# A nanobody against a bat LRAT domain-containing protein

The target, an LRAT domain-containing protein from Myotis lucifugus: LTFLAVFLQFRGEPNPGDLIEISRIGPSHWALYVGDGYVIHLAPPDEFPGAGSSSMSSVLSPRGKVKRELLSDVVGGCSYRINNHLDLEYSPLPVNKIIRSAEEMVGKEMEYGILNRKREHFVNDLRYGKANSRK

The starting nanobody: QVQLQESGGGLVQAGGSLRLSCAASGSNIPIYGMGWYRQAPGKQRELVAHSYTGRPPLYADSVKGRFTISRDNAKNTVYLQMNSLKPEDTAVYYCNALGLLENGVYRFYWGQGTQVTVSS

In silico complex, binder last:
Amino acid sequence: LTFLAVFLQFRGEPNPGDLIEISRIGPSHWALYVGDGYVIHLAPPDEFPGAGSSSMSSVLSPRGKVKRELLSDVVGGCSYRINNHLDLEYSPLPVNKIIRSAEEMVGKEMEYGILNRKREHFVNDLRYGKANSRK
Amino acid sequence: QVQLQESGGGLVQAGGSLRLSCAASGSNIPIYGMGWYRQAPGKQRELVAHSYTGRPPLYADSVKGRFTISRDNAKNTVYLQMNSLKPEDTAVYYCNALGLLENGVYRFYWGQGTQVTVSS
């Protein structure tokens, strides 16, 4: 482990641009820290399919919303760690670009991914960019 | 299990002062930081102030210069001195603590909240 990666993993207060891994029953939830106690994340749908859904496609492909919320509210009663593990493989974008891109996504809807890594991919794309390195 | 007990809320006239206290008990896990949040009816909860070990306190813009956070680490207690209170400060105030569970793993703990009402 690099000194920086070890340091970031053991800090309780994140820095802007850090990725937050939140332990949940099942797959982890992921969020991007944007400062002042807030994260941006792909949040679960307000209502999961089957509780009033009018179509089979919404049951099969639930949609989440990108939200800016307090880290403490998103973590709730769970635990978290700062986890920038892909820094070992990719260069993060400049912090100001990470934050700007994240803020531009707030309010957009996309596939939530109850059992896949969509939430993790969302924050990784913000920190590292899809085309930042194709290697 | 970390338990948080708030005290010091109440009714106060605009321009007045209150001091909130919150003590953490019930576990020996290290407390990395403590803070205060508030939620007014019909609004989202917001951060008021927080104190993390090794960093200056952070305050919401709306309370800077009027509120002061402090900690007594020996008692695992955080305080919020609220001066020059305004009606818009009316909210339920929640204590929050950040505990270290194990290497690099953290958890937030919440109090039940204490009502602050500022009358004009």
């Amino acid at each position: 482990l690099t000194f920086l990666a070890v340091f970031l993993q053991f800090r309780g207060e994140p820095n802007p641009g850090d990725l937050i891994e939140i332990s949940r029953i099942g797959p982890s939830h992921w969020a991007l820290y944007v400062g002042d106690g807030y994260v941006i994340h792909l949040a679960p749908p307000d209502e999961f399919p089957g509780a009033g859904s009018s179509s089979m496609s919404s049951v099969l492909s639930p949609r989440g919303k990108v939200k800016r919320e307090l880290l403490s509210d998103v973590v709730g009663g769970c635990s978290y760690r700062i986890n920038n593990h892909l820094d070992l493989e990719y260069s993060p974008l400049p912090v100001n670009k990470i934050i700007r891109s994240a803020e531009e996504m707030v309010g957009k809807e996309m596939e939530y991914g109850i059992l896949n890594r969509k939430r993790e991919h969302f924050v990784n794309d913000l920190r590292y960019g899809k085309a930042n390195s194709r290697k | 299990q970390v338990q948080l007990q708030e005290s010091g809320g109440g009714l106060v006239q605009a321009g007045g002062s209150l001091r909130l206290s919150c003590a953490a008990s019930g576990s020996n896990i290290p407390i990395y930081g403590m803070g205060w949040y508030r939620q007014a009816p019909g609004k989202q909860r917001e951060l008021v102030a927080h104190s993390y070990t090794g960093r200056p306190p952070l305050y919401a813009d709306s309370v800077k210069g009027r509120f002061t956070i402090s900690r007594d680490n020996a008692k695992n207690t955080v305080y919020l001195q609220m001066n020059s209170l305004k009606p818009e400060d009316t909210a339920v105030y929640y204590c929050n603590a950040l505990g270290l569970l194990e290497n690099g793993v953290y958890r937030f703990y919440w109090g039940q909240g204490t009502q602050v009402t500022v009358s004009s």

The site spans the target's Q9–N15 loop, a loop carrying D36, a helical patch from L71 to V75, and the stretch from G77 to R81. The binder meets it with its three CDR loops and part of its framework. Numbering is sequential along each chain, rather than by an antibody scheme.

All structures and outcomes here are computed predictions, with no experiment behind them. Each design makes swaps in the incumbent, the best binder so far, and is compared with it.

## The CDR3 loop

Problem: What does Y106Q, in the binder's CDR3, do?

Solution: Predicted affinity is far lower. Y106 lies against target R11, G12 and Y80 and hydrogen-bonds to the backbones of F10, G12 and Y80. With glutamine, no reliable pose emerges, which suggests that the broad ring helps bridge these two target segments.

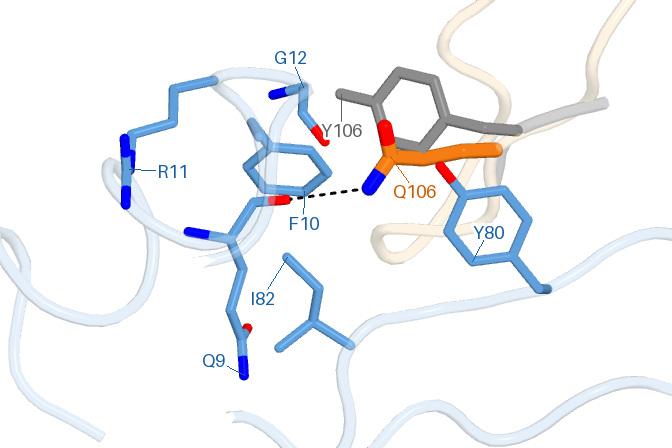
Y106Q near target F10, R11, G12 and Y80, with the old side chain gray, the new one orange and the target's residues blue. Each close-up shows one of several predicted models, with close polar atoms joined by dashes; the description keeps to bonds found in a majority of the models.

Problem: How does N103H+G104I fare in the same loop?

Solution: The pair is computed to be unfavorable. N103 rests on target F10, whereas histidine finds no stable partner. I104 reaches target L8, replacing a glycine that only grazes the surface. Either swap could be responsible.

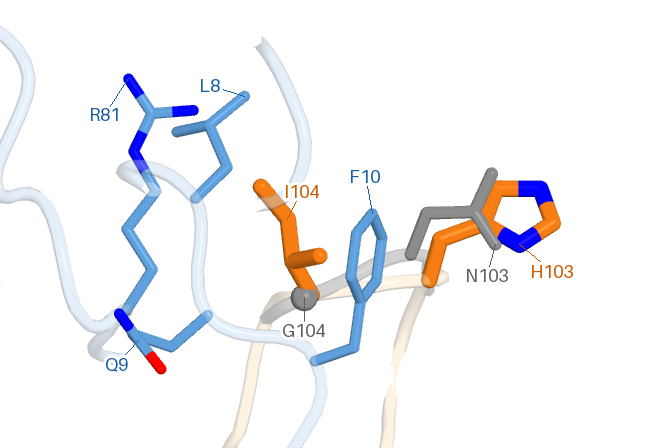
N103H+G104I with target L8, Q9, F10 and R81.

Problem: What happens with Y106R?

Solution: Predicted affinity falls, though less than with glutamine. Arginine keeps the bonds to the target's G12 and Y80 backbones and lies against Y80 and I82, but loses the F10 bond and the packing on R11 and G12. Its long, flat-ended side chain seems only a partial substitute for the ring.

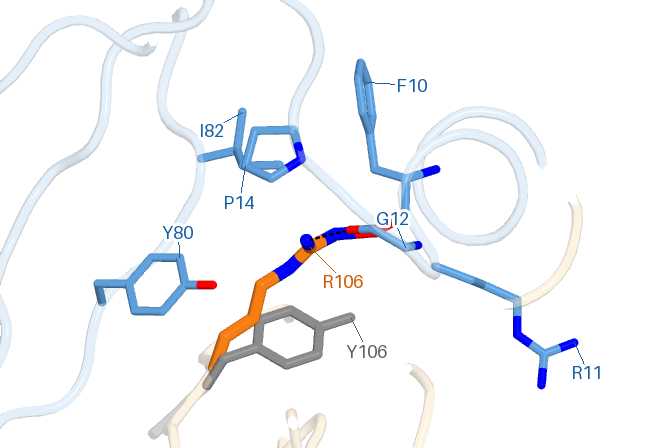
Y106R with target F10, R11, G12, Y80 and I82.

## CDR2 and the flanks of Y106

Problem: What follows from shortening a CDR2 side chain with L58A?

Solution: Predicted affinity is about unchanged, and the incumbent stays. Alanine gives up leucine's contact with target D36, while binder R55 gains a hydrogen bond to the backbone of target E13. A leucine against a carboxylate may contribute little.

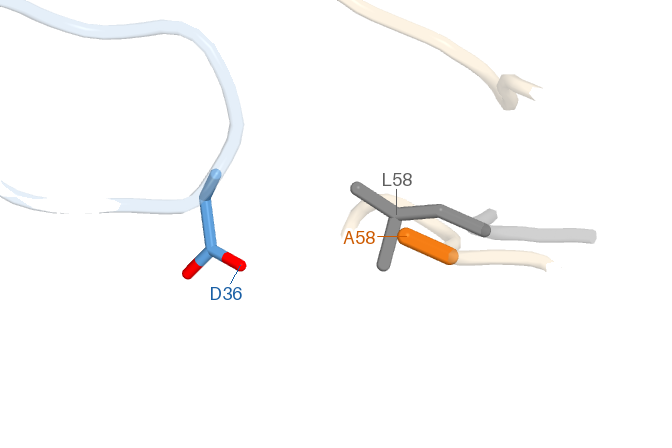
L58A beside target D36.

Problem: What does removing a CDR3 charge with R107N do?

Solution: The swap is computed to be unfavorable. R107 only brushes target G77, C78 and S79, and asparagine settles against S79. These contacts do not explain the decline.

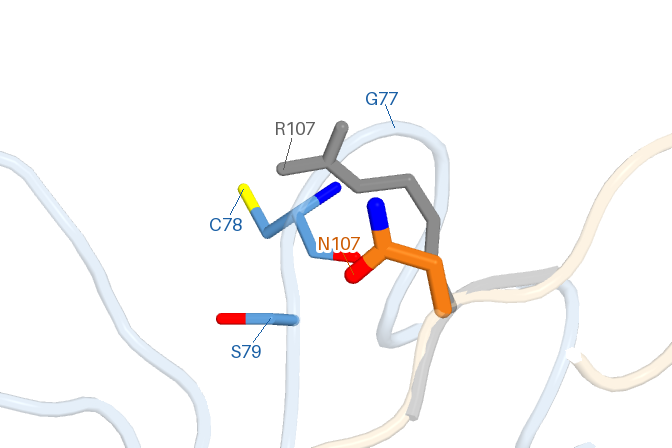
R107N near target G77, C78 and S79.

Problem: And V105Y, on the other side of Y106?

Solution: Predicted affinity is higher, and this design becomes the incumbent. Valine hardly reaches target S79, Y80 and R81. Tyrosine lies against all three and S23, and hydrogen-bonds to R81. A large ring with a polar tip plausibly suits this partly polar surface.

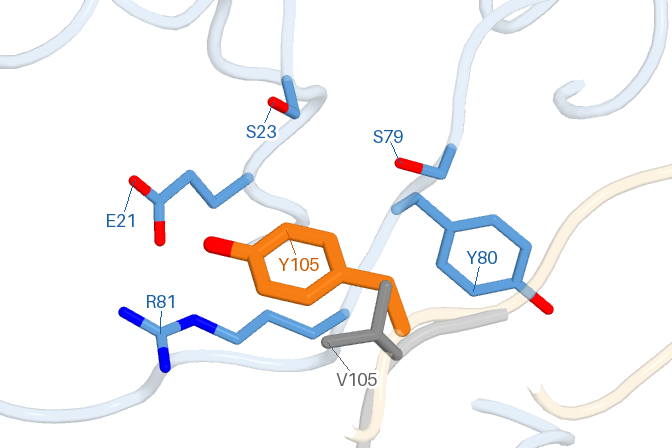
V105Y with target S23, S79, Y80 and R81.

Problem: How does L58K+L98F, spanning CDR2 and CDR3, compare?

Solution: It is computed to be strongly unfavorable. In the incumbent, L58 touches target D36 and L98 sits on target Y80; the new design has no dependable pose. Since position 58 tolerates alanine, crowding by F98 is a reasonable suspicion, but neither swap is tested alone.

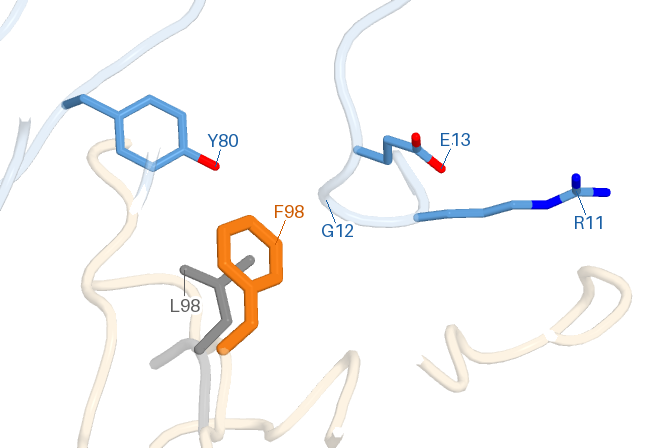
L98F near target R11, G12, E13 and Y80.

Problem: What does a positive charge do alone, as L58R?

Solution: The swap is computed to be roughly neutral and is not kept. Arginine could pair with target D36 or E13, yet it only skims them, and leucine's packing on D36 is gone. Nearby opposite charges do not guarantee a salt bridge.

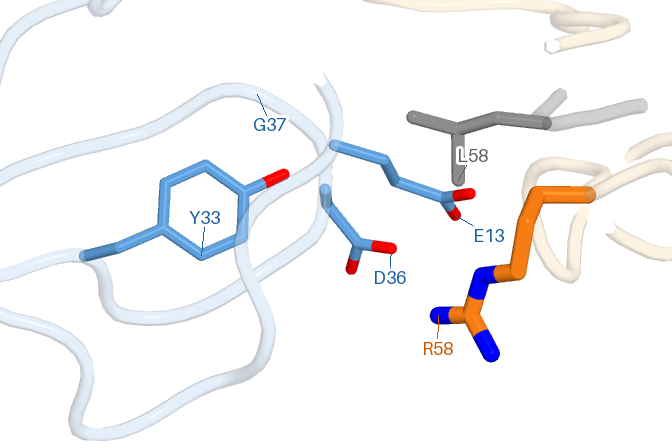
L58R near target E13 and D36.

## The helical patch and the E13 loop

Problem: What is the effect of F108S, late in CDR3?

Solution: Predicted affinity drops sharply. F108 nestles against target L71, S72, V75 and Y80, and serine leaves the binder without a trustworthy pose. A small polar group presumably cannot cover this largely hydrophobic patch.

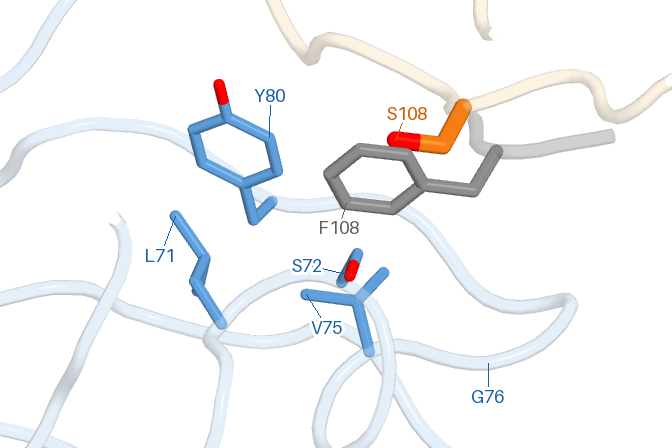
F108S with target L71, S72, V75 and Y80.

Problem: What comes of replacing two glycines, in CDR2 and CDR3, with G54D+G104N?

Solution: The pair is computed to be favorable and joins the incumbent. Position 54 has no lasting target contact before or after, and N104 only edges up to target Y80 and R81.

Elsewhere, the backbone of binder G33 gains a hydrogen bond to target E13, and binder R55 trades its E13 salt bridge for bonds to the E13 and P14 backbones. Y106 loses its bond to target F10. Altered loop shape may be the cause, but neither swap can be credited separately.

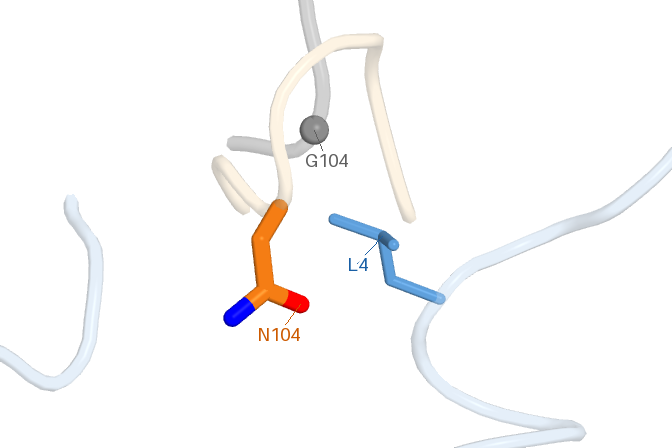
G104N with target L4.

Problem: What does proline do in CDR1, as G33P?

Solution: Predicted affinity holds about level, so glycine stays. Proline has no backbone NH to donate, and the hydrogen bond from position 33 to target E13 disappears with nothing in its place. That bond appears dispensable.

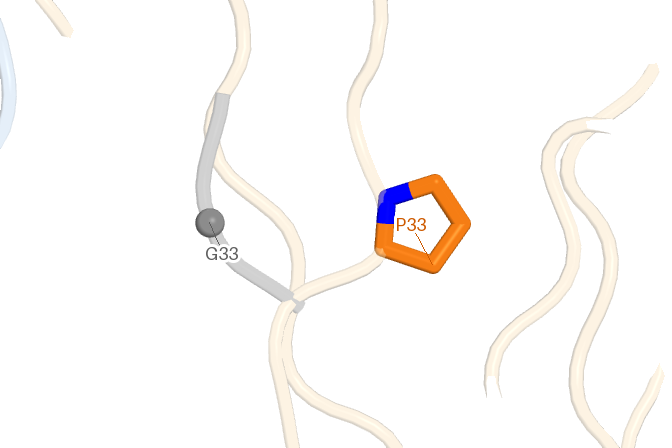
G33P, with the old binder laid onto the new pose and no target residue close enough to draw.

Problem: How does the conservative CDR3 pair Y105F+F108L fare?

Solution: Predicted affinity is much lower. F105 still lies on target S79, Y80 and R81, but lacks the hydroxyl and the bond to R81. L108 keeps target S72 and V75 while losing L71 and Y80, and binder Y37 loses its bond to S72. Both swaps give something up, and their shares are unknown.

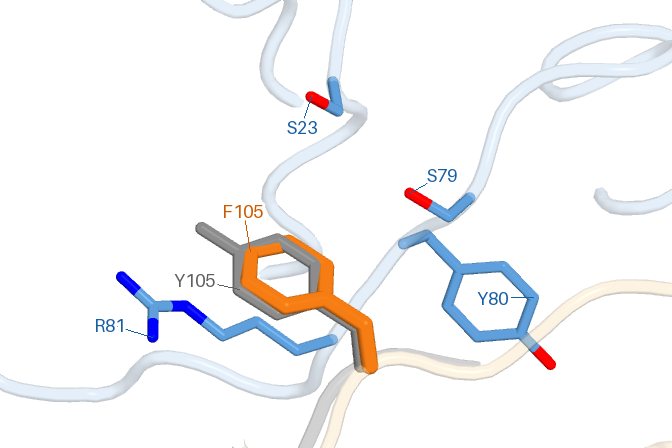
Y105F with target S23, S79, Y80 and R81.

Problem: What about H50M, in CDR2?

Solution: The computed effect is heavily unfavorable. In the incumbent, H50 hydrogen-bonds to target E13, whereas methionine makes no persistent contact. The bonds from binder G33 to target E13 and binder R55 to target P14 also vanish. The glutamate probably needs a hydrogen-bond donor here, which methionine's side chain lacks.

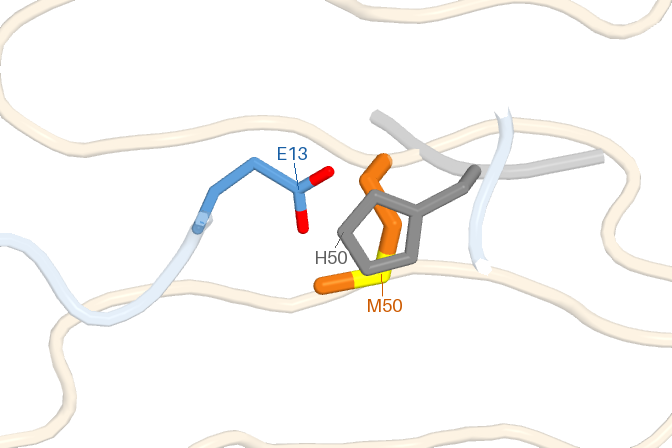
H50M beside target E13.

## CDR1 and the rim of the interface

Problem: What does N28I+T53R+L100E, one swap in each CDR, do?

Solution: Predicted affinity rises, making this the new incumbent. None of the three positions holds a contact with the target, before or after. Binder Y32 gains a hydrogen bond to the target's G12 backbone, while the G33 bond to E13 and the R55 bond to P14 are lost. The effect looks indirect and cannot be assigned to one swap.

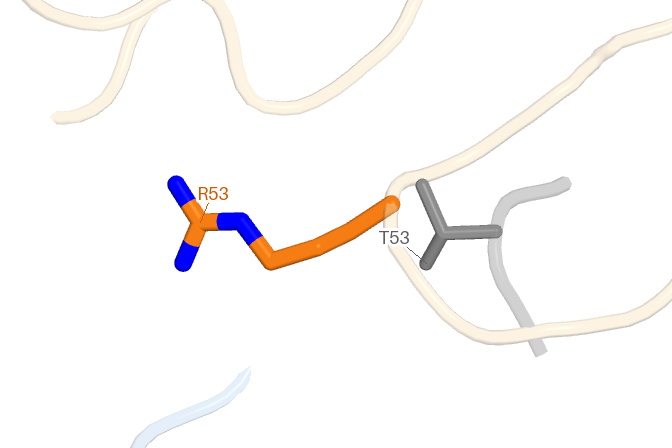
T53R, with no target residue close enough to draw.

Problem: How does I29S+G33P+L58R, in CDR1 and CDR2, compare?

Solution: The combination is computed to be very unfavorable. Position 29 stays clear of the target, P33 now meets target F10 and E13, and R58 only grazes D36, where leucine packs. Binder Y32 loses its bond and packing with target G12, and Y37 its packing on S72.

G33P and L58R are each neutral in earlier incumbents, so I29 may support CDR1's shape, though the swaps could also interact.

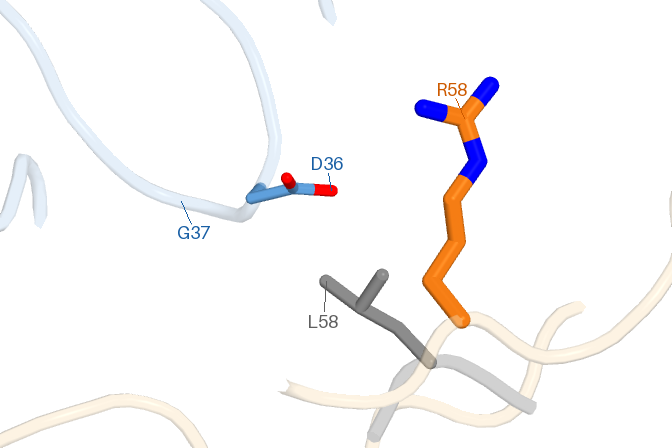
L58R near target D36 and G37.

Problem: And what of I31G+L58R, in those same loops?

Solution: Predicted affinity is far lower. Neither isoleucine nor glycine at 31 engages the target, and R58 again makes only glancing contact with D36. Binder Y32 picks up target F10 but loses its G12 bond; Y37 loses its packing on target S72, and R55 its packing on E13. Glycine may loosen CDR1, although I31G is not tested alone.

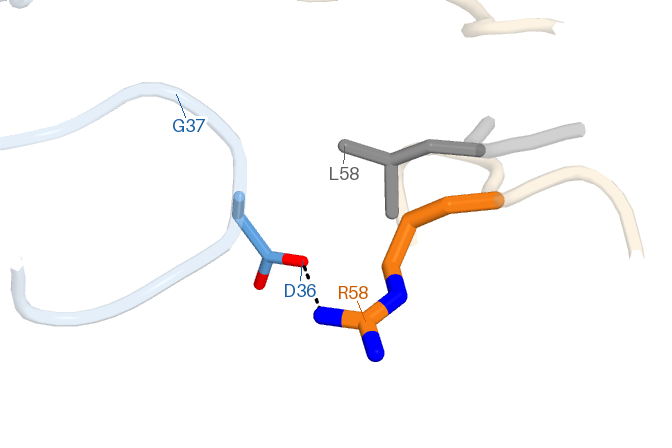
L58R beside target D36 and G37.

## What the target wants

The best design carries N28I+T53R+G54D+L100E+G104N+V105Y. Its predicted affinity is far higher than the starting nanobody's, and its interface is modelled with confidence.

Its sequence is: QVQLQESGGGLVQAGGSLRLSCAASGSIIPIYGMGWYRQAPGKQRELVAHSYRDRPPLYADSVKGRFTISRDNAKNTVYLQMNSLKPEDTAVYYCNALGELENNYYRFYWGQGTQVTVSS

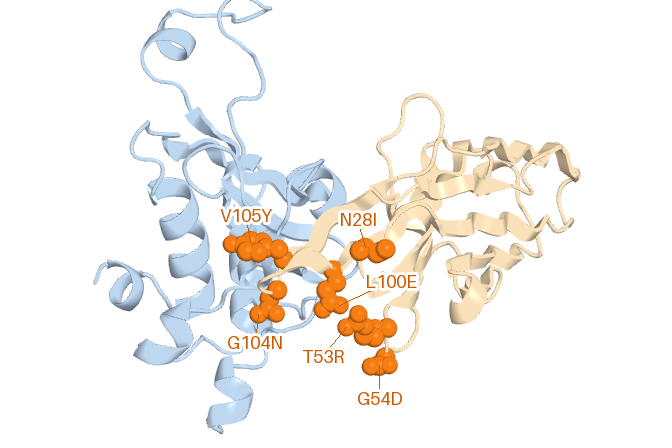
The final complex, with the target pale blue, the binder pale orange and the side chains that differ from the start as orange spheres.

The predictions favor three aromatic binder residues around target Y80. Y106 bridges to the R11–G12 loop, F108 covers the hydrophobic patch at L71 and V75, and Y105 adds packing and a hydrogen bond to R81. Binder L98 also lies against Y80.

Around target E13, they favor a hydrogen-bond donor at binder position 50, supplied by histidine. Binder Y52 and R55 also meet E13, with the R55 salt bridge present again in the final model. Binder Y32 holds target G12, while framework Y37 and W110 meet S72 and R45 pairs with D73. These supporting residues are never swapped, so their importance is inferred from contacts alone.

The predictions argue against replacing the rings at 106 and 108, methionine at 50 and asparagine at 107. Combinations that enlarge L98, remove the Y105 hydroxyl or shrink I29 or I31 also call for caution. Position 58 tolerates alanine or arginine as single swaps, but neither brings a predicted gain.